A largely helical surface that mixes leucines, isoleucines and a tyrosine with glutamates and asparagines poses a double problem: a binder must cover the greasy groups while giving the polar ones partners for the water they lose. Our target, an LLM class flavin-dependent oxidoreductase (possibly one domain of it), offers such a surface to an antibody Fv. Every structure and outcome here is computed, and none is measured.

Target: MTWKNEIKSILVKENISMNELNNLMNEYNNKNNTVENLRQKINNETMKYSEILTIANLIGYEVVWKKKEK

Starting antibody: VH: EVQLVESGGGLVQPGGSLRLSCAASEFTLSEHFMSWVRQAPGKGLEWVSVIYNPRGTQYADSVKGRFTISRDNSKNTLYLQMNSLRAEDTGVYYCARLERLVFDYWGQGTLVTVSS VL: DIQMTQSPSSLSASVGDRVTITCQASQDIDKNLNWYQQKPGKAPKLLIFDATKLQTGVPSRFSASGSGTDFTFTISSLQPEDIATYYCHQSYEIPLTFGQGTRLEIK

In silico complex, binder last:
Amino acid sequence: MTWKNEIKSILVKENISMNELNNLMNEYNNKNNTVENLRQKINNETMKYSEILTIANLIGYEVVWKKKEK
Amino acid sequence: EVQLVESGGGLVQPGGSLRLSCAASEFTLSEHFMSWVRQAPGKGLEWVSVIYNPRGTQYADSVKGRFTISRDNSKNTLYLQMNSLRAEDTGVYYCARLERLVFDYWGQGTLVTVSS
Amino acid sequence: DIQMTQSPSSLSASVGDRVTITCQASQDIDKNLNWYQQKPGKAPKLLIFDATKLQTGVPSRFSASGSGTDFTFTISSLQPEDIATYYCHQSYEIPLTFGQGTRLEIK
């Protein structure tokens, strides 16, 4: 569980609004998607993994795969 | 008009460090993605690093772990801290503003020479 | 990483000639292709963005076309001040990458 909860928690912690995130994504991707489209993708968990990695980089985070230990 | 002025270049030995500065005028630097691009003598352009508003960064693989992009919003100034410099880092370093990842304004560049 | 390949590497032409430079991306980049001019001893300058759109203040003799992987840059009537190296650049994804450049000289 779940990239949705992690991203939302980070956005609150960093005081980044959904509108601000949408503006960053549109600037990075050269698109004009609505903030409602982004909100629905996050809430419905329909984002591609590549989009999640993009969000992380834009807000100063990285996503890492940590090998489990016993 | 929009201006970007780089400084801090010079001659340095391999393994040394330099900090480049880029003073921005006629726009607020923190409202834009900003980047460093370099050009080795007689060679093409190579993207080095980007800083996103408000805080993310990314680097070319050739400089990861050695270079750090940052900014000081109170001075409207972009920085590139370059550590562990190598001969292949020699070149002119340009500060550039990004619009939708397109370099719409460039500074005049500052020369970095890494030589024994 | 997306590789950008320009052709030709250099060319020489007369004032008034039509000049064409091509750029090929190693994968589909849609219209995220841009062209820059770098005059000797100067910084690069944006001429064309989004494959076809002229930057403000750029003379209309400059134009470009293409999408996907194949892109073309044209100077309709070469002028003496167009002596420069021209670069294509993909803005589709990080790392941002440039073609190797095309050096243009006047005969």

Numbering is sequential along each chain. Antibody residues are marked VH or VL; the others belong to the target. Each step is compared with the working design, the best so far.

In step 1, with VH leucine 101 to phenylalanine in place, predicted binding is far weaker than for the starting design. VH Leu101, in CDR-H3, packs against target Tyr28. A ring could do likewise, but the variant cannot be placed reliably on the target, so perhaps the extra bulk does not fit these surroundings.

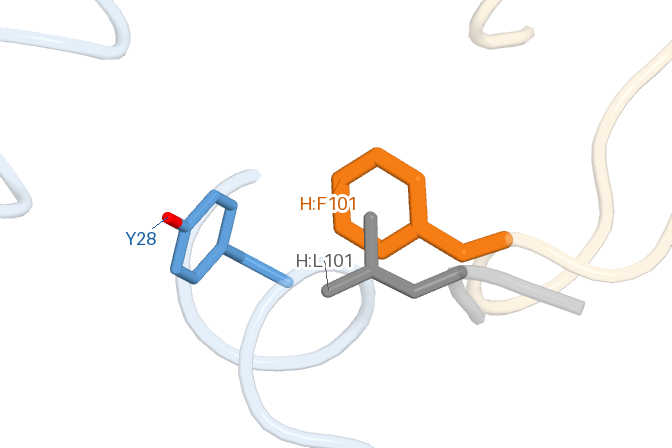
VH leucine 101 to phenylalanine beside target Tyr28, with the old side chain gray, the new one orange and the target blue. Here and below, any dashes link polar atoms that lie close in one sampled model; only those that persist from model to model count as bonds in the text.

Step 2 combines VH asparagine 53 to phenylalanine, glutamine 58 to asparagine and arginine 100 to asparagine, and the prediction suggests much poorer binding. VH Asn53 only grazes target Leu24, and VH Gln58 rests on Asn57. VH Arg100 does far more, packing against Glu27 and Asn30 and hydrogen bonding to Glu27, Asn30, Asn32 and the Lys31 backbone. Losing that network is a plausible cause, though the mutations are not separated.

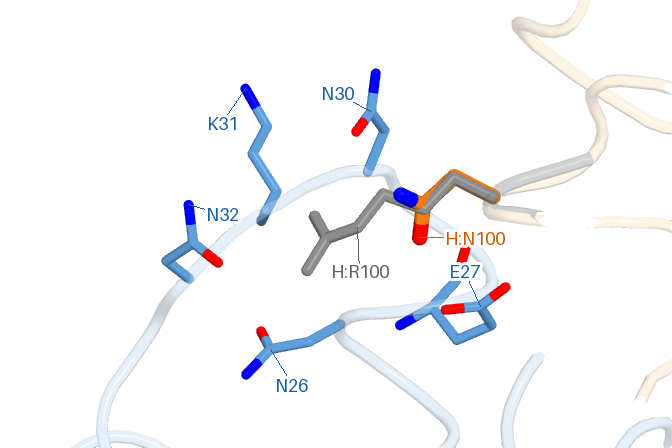
VH arginine 100 to asparagine, overlaid on the earlier pose, near target Glu27, Asn30, Lys31 and Asn32.

In step 3, the modelled interaction between the target and the VH arginine 100 to serine variant suffers badly. This time the position is isolated, and no convincing complex remains. Serine presumably lacks the reach and the multiple hydrogen bond donors that arginine brings to the target's polar loop.

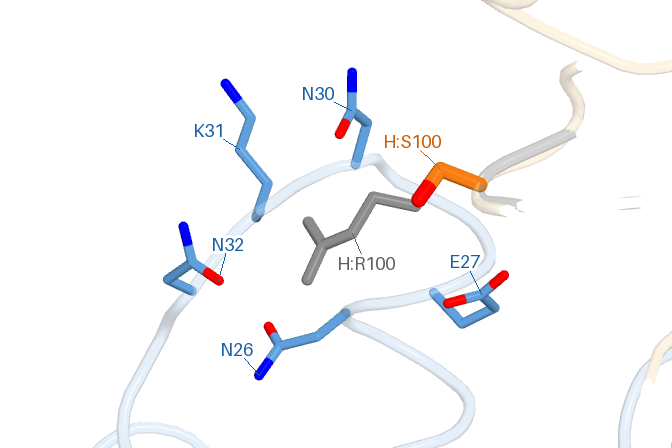
VH arginine 100 to serine, overlaid on the earlier pose, near target Glu27, Asn30, Lys31 and Asn32.

Step 4 changes VH proline 54 to leucine, and predicted binding improves. At this CDR-H2 position, proline touches target Leu24, whereas leucine also reaches Ile16, probably burying more hydrophobic surface. VH Leu54 enters the working design.

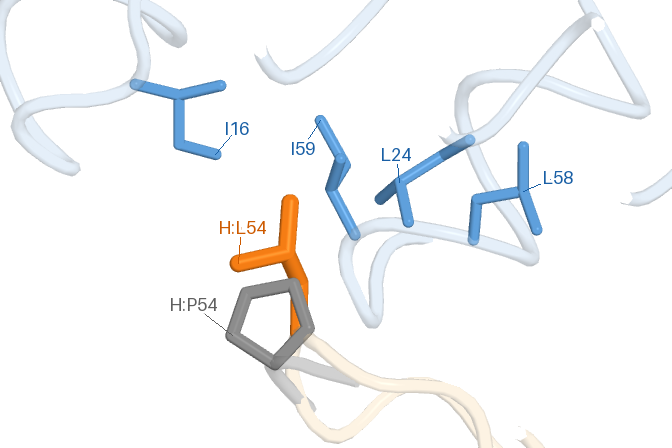
VH proline 54 to leucine among target Ile16, Leu24, Leu58 and Ile59.

Computed for step 5, VH phenylalanine 33 to alanine, leucine 54 to glutamine and arginine 55 to threonine: far weaker binding. VH Phe33, in CDR-H1, covers target Leu24, Glu27, Tyr28 and Leu58. VH Arg55, initially salt-bridged to Glu14, only brushes Leu58 in this working design. Removing a ring while making VH 54 polar may strip away too much hydrophobic contact, but no one mutation can be blamed.

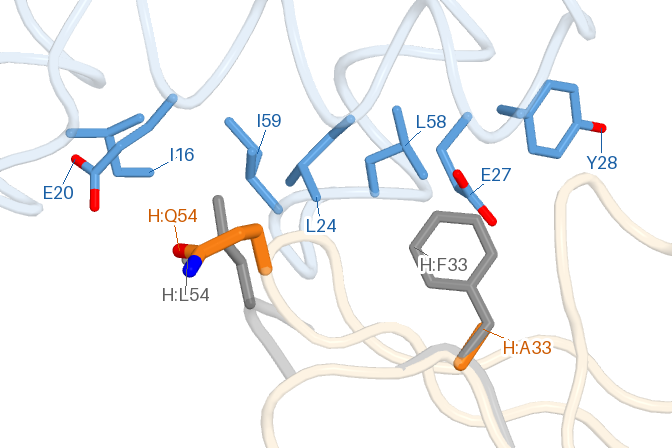
VH phenylalanine 33 to alanine and leucine 54 to glutamine, overlaid on the earlier pose, near target Ile16, Leu24, Glu27 and Tyr28.

In step 6, with VH tyrosine 52 to methionine in place, expected binding is much weaker than for the working design. The tyrosine lies against target Tyr28, Asn57 and Leu58, and the variant finds no dependable pose. A flexible chain apparently cannot replace that broad, rigid ring.

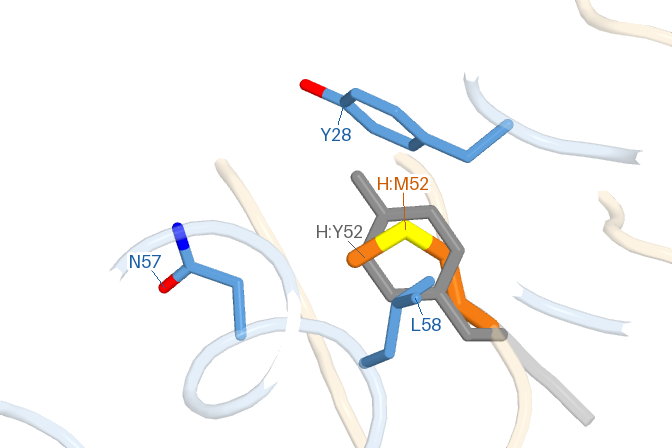
VH tyrosine 52 to methionine, overlaid on the earlier pose, near target Tyr28, Asn57 and Leu58.

Step 7 joins VH phenylalanine 33 to tryptophan, VH leucine 98 to arginine and VL asparagine 32 to proline, and modelling suggests far poorer binding. Tryptophan enlarges a ring already against the target, arginine adds charge where leucine hardly meets Glu27, and proline cannot keep the hydrogen bond from VL Asn32 to target Asn30. Any of these could matter.

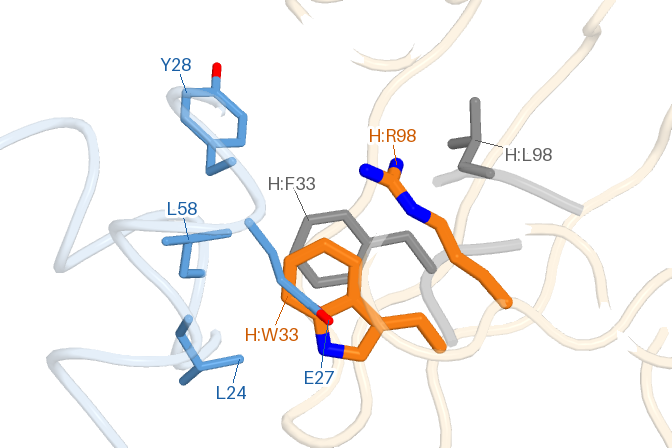
VH phenylalanine 33 to tryptophan and leucine 98 to arginine, with target Leu24, Glu27, Tyr28 and Leu58.

Step 8 returns to VH leucine 101 to phenylalanine, and the predicted interaction again suffers severely. Leucine's packing on target Tyr28 gives way to an uncertain pose, so having VH Leu54 does not rescue this mutation.

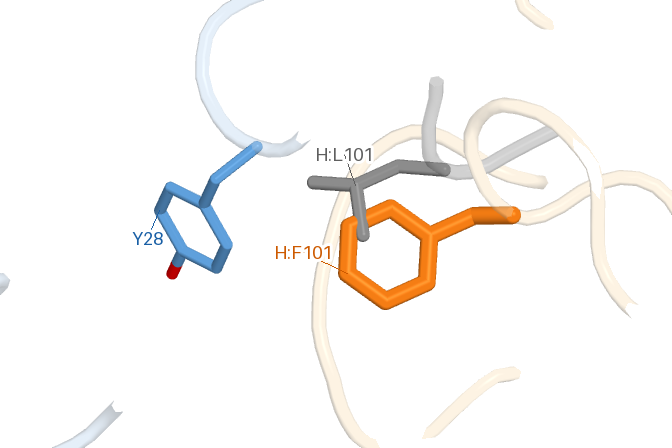
VH leucine 101 to phenylalanine next to target Tyr28.

In step 9, the VH phenylalanine 33 to threonine variant is improved in predicted binding. The ring's broad packing goes, and threonine scarcely reaches target Leu24. However, VH Tyr52 now packs on Leu24 and VH Leu54 gains Glu20 and Leu21, although VH Tyr52 and Gln58 both leave Asn57. The smaller residue seems to let CDR-H2 settle against the helix. VH Thr33 is carried forward.

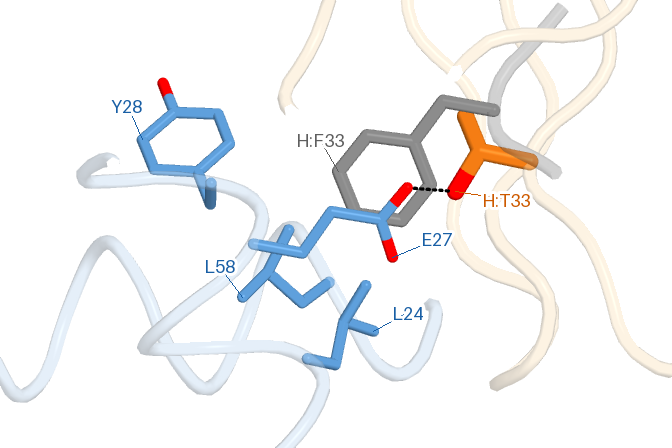
VH phenylalanine 33 to threonine, with target Leu24, Glu27, Tyr28 and Leu58.

Computed for step 10, VH asparagine 53 to serine, glutamate 99 to tyrosine and leucine 101 to phenylalanine: tighter binding. VH Glu99 sits near target Glu27, a like charge, and tyrosine replaces that likely repulsion with packing. VH Ser53 still only grazes Leu24, VH Phe101 packs on Tyr28, and VL Asp50 loses its hydrogen bond to Asn30. Notice that phenylalanine is now accommodated, perhaps because VH 33 is smaller or VH 99 has changed. All three mutations join the working design, with the credit undivided.

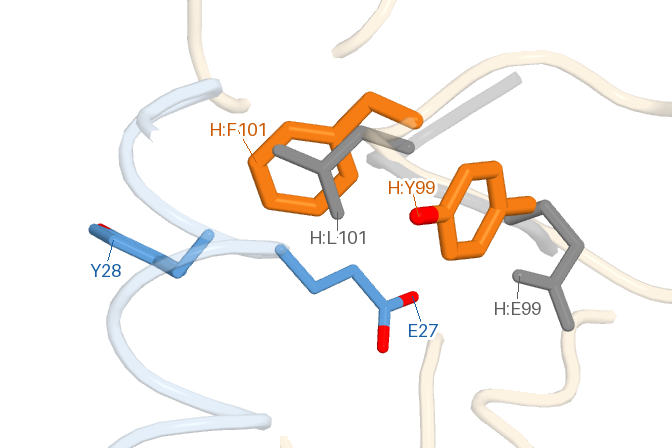
VH glutamate 99 to tyrosine and leucine 101 to phenylalanine, with target Glu27 and Tyr28.

In step 11, with VH glycine 56 to valine in place, predicted binding is far weaker. The glycine forms a backbone-to-backbone hydrogen bond with target Leu58. A side chain may obstruct this close approach or disfavor the loop shape it requires.

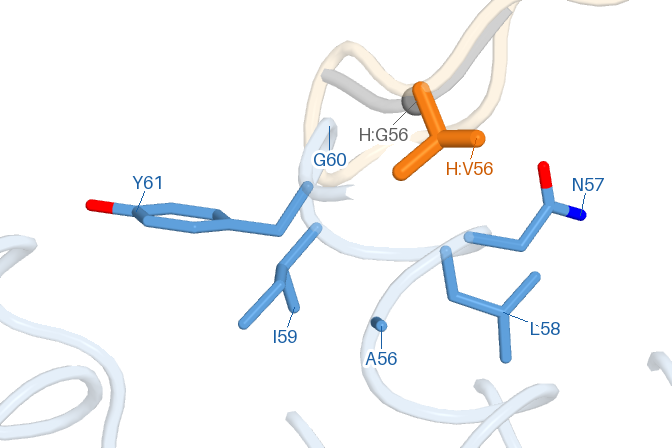
VH glycine 56 to valine, overlaid on the earlier pose, near target Asn57, Leu58, Ile59 and Gly60.

Step 12 makes VH serine 53 to arginine, arginine 55 to isoleucine and tyrosine 99 to serine, and calculation suggests much poorer binding. In the working design, VH Arg55 again forms a salt bridge with target Glu14 and also hydrogen bonds to its backbone; isoleucine's side chain can do neither. Serine gives up the ring against Glu27, and arginine adds bulk near Leu24, so the cause stays ambiguous.

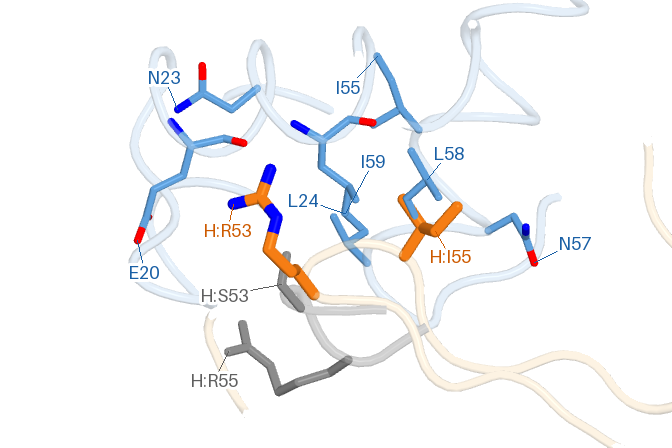
VH arginine 55 to isoleucine and serine 53 to arginine, overlaid on the earlier pose, near target Glu20, Leu24, Leu58 and Ile59.

In step 13, the computed interaction between the target and the VH glycine 56 to leucine variant suffers greatly. Leucine branches farther from the backbone than valine, yet also leaves no credible complex. The contact with target Leu58 probably needs glycine itself.

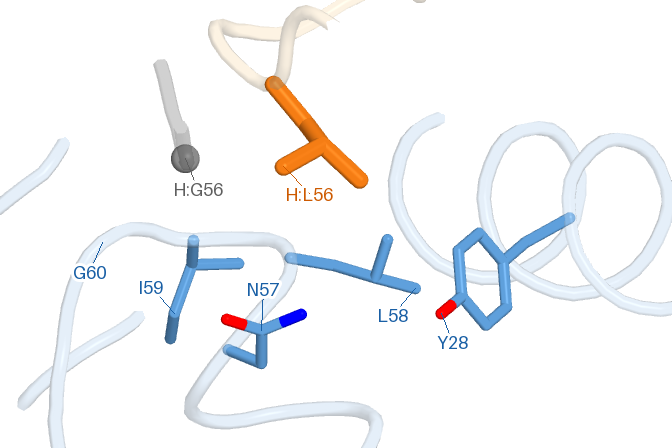
VH glycine 56 to leucine, with target Asn57, Leu58, Ile59 and Gly60.

Step 14 brings VH leucine 54 to tryptophan, VH leucine 98 to valine and VL asparagine 32 to isoleucine, and predicted binding is heavily impaired. VH Leu54 now nestles among target Ile16, Glu20, Leu21, Leu24 and Ile59, where tryptophan may be too large. Isoleucine also forfeits the hydrogen bond to target Asn30, while valine alters a marginal contact with Glu27.

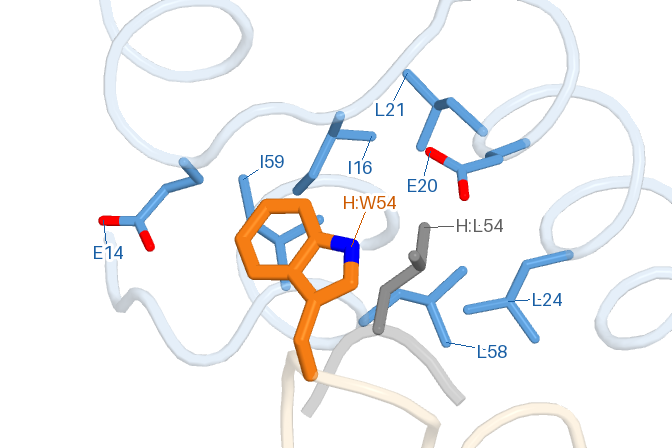
VH leucine 54 to tryptophan, overlaid on the earlier pose, among target Ile16, Glu20, Leu21, Leu24 and Ile59.

Computed for step 15, VH threonine 33 to proline, serine 53 to tryptophan and leucine 54 to isoleucine: much weaker binding. VH Thr33 by now hydrogen bonds to target Glu27, which proline cannot do. Tryptophan adds bulk near Leu24 and isoleucine reshapes the neighboring hydrophobic contact, but their separate effects are unknown.

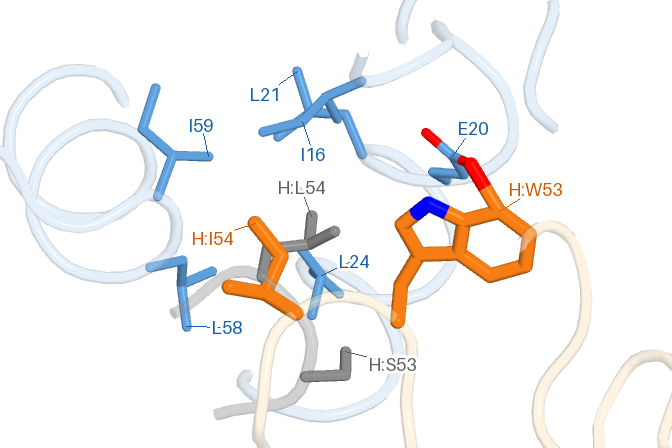
VH leucine 54 to isoleucine and serine 53 to tryptophan, with target Ile16, Leu21, Leu24 and Ile59.

In step 16, with VH tyrosine 52 to threonine, serine 53 to glycine and leucine 54 to isoleucine in place, expected binding is far weaker. Losing the ring against target Leu24, Tyr28 and Leu58 might suffice, given step 6, although the other mutations could also loosen or distort CDR-H2.

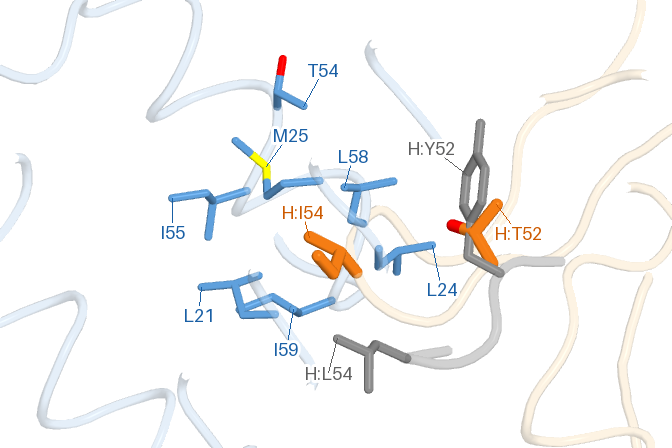
VH leucine 54 to isoleucine and tyrosine 52 to threonine, overlaid on the earlier pose, near target Leu21, Leu24, Leu58 and Ile59.

Step 17 changes VH threonine 33 to arginine, and the prediction suggests far poorer binding. Arginine could in principle pair with target Glu27, threonine's hydrogen bond partner, but no trustworthy pose emerges. Size appears to matter more here than complementary charge.

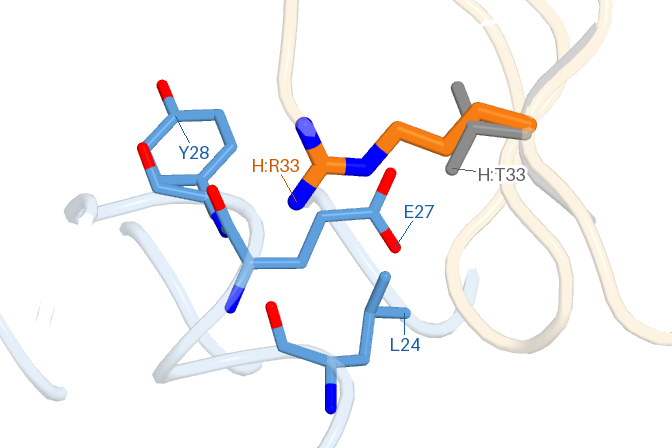
VH threonine 33 to arginine, overlaid on the earlier pose, near target Leu24, Glu27 and Tyr28.

In step 18, VH tyrosine 99 to lysine comes with VL asparagine 32 to tyrosine and VL isoleucine 94 to phenylalanine, and the modelled interaction suffers. Lysine hardly contacts target Glu27, where tyrosine packs. VL Tyr32 rests against Asn30 instead of hydrogen bonding, and VH Arg100 loses its own bond to that residue. Neither side chain at VL 94 holds a steady contact. The lost packing and hydrogen bonds plausibly explain the decline.

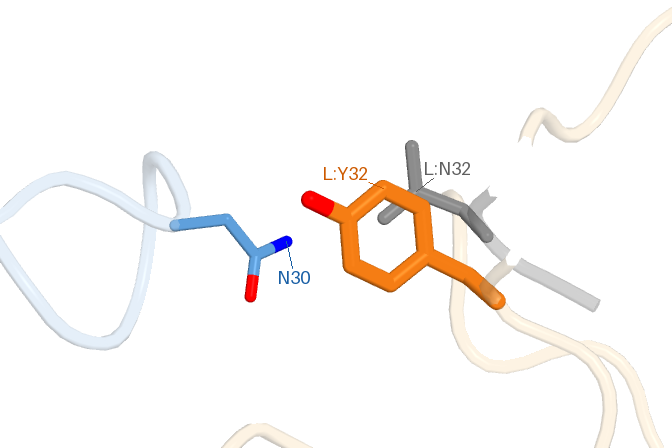
VL asparagine 32 to tyrosine beside target Asn30.

The best design overall comes from step 10 and carries VH Thr33, Ser53, Leu54, Tyr99 and Phe101. Its interface is modelled with confidence, and its predicted binding far exceeds that of the start.

Final antibody: VH: EVQLVESGGGLVQPGGSLRLSCAASEFTLSEHTMSWVRQAPGKGLEWVSVIYSLRGTQYADSVKGRFTISRDNSKNTLYLQMNSLRAEDTGVYYCARLYRFVFDYWGQGTLVTVSS VL: DIQMTQSPSSLSASVGDRVTITCQASQDIDKNLNWYQQKPGKAPKLLIFDATKLQTGVPSRFSASGSGTDFTFTISSLQPEDIATYYCHQSYEIPLTFGQGTRLEIK

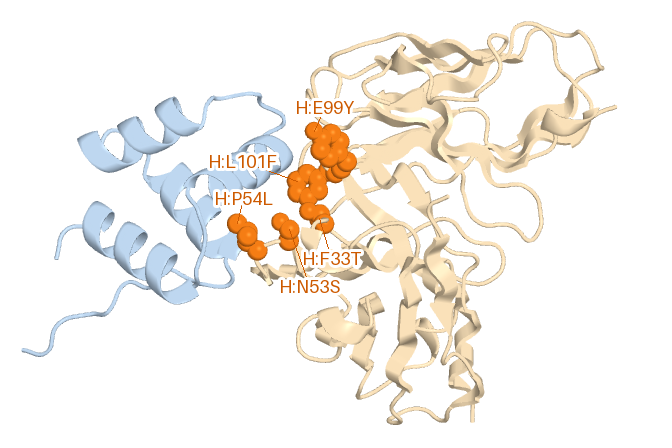
The final complex, with the target pale blue, the antibody pale orange and side chains that differ from the start as orange spheres.

What does this target want? On its hydrophobic face, the predictions favor leucine at VH 54 against Ile16, Leu21, Leu24 and Ile59, and tyrosine at VH 52 against Leu24, Tyr28 and Leu58. Around Glu27 and Tyr28, they favor a small hydroxyl-bearing residue at VH 33 with aromatic rings at VH 99 and 101, the rings being supported only in combination. For polar contacts, they favor glycine at VH 56 against the Leu58 backbone and arginine at VH 100 along the loop from Asn30 to Asn32. Less direct evidence supports keeping VH Arg55 for Glu14, VH Gln58 for Asn57 and VL Asn32 for target Asn30.

The predictions argue against a side chain at VH 56, bulk at VH 33, a shortened VH 100, losing the ring at VH 52 and, more tentatively, an acid facing Glu27. They also favor judging each mutation in context, since phenylalanine at VH 101 is accommodated only once other residues change.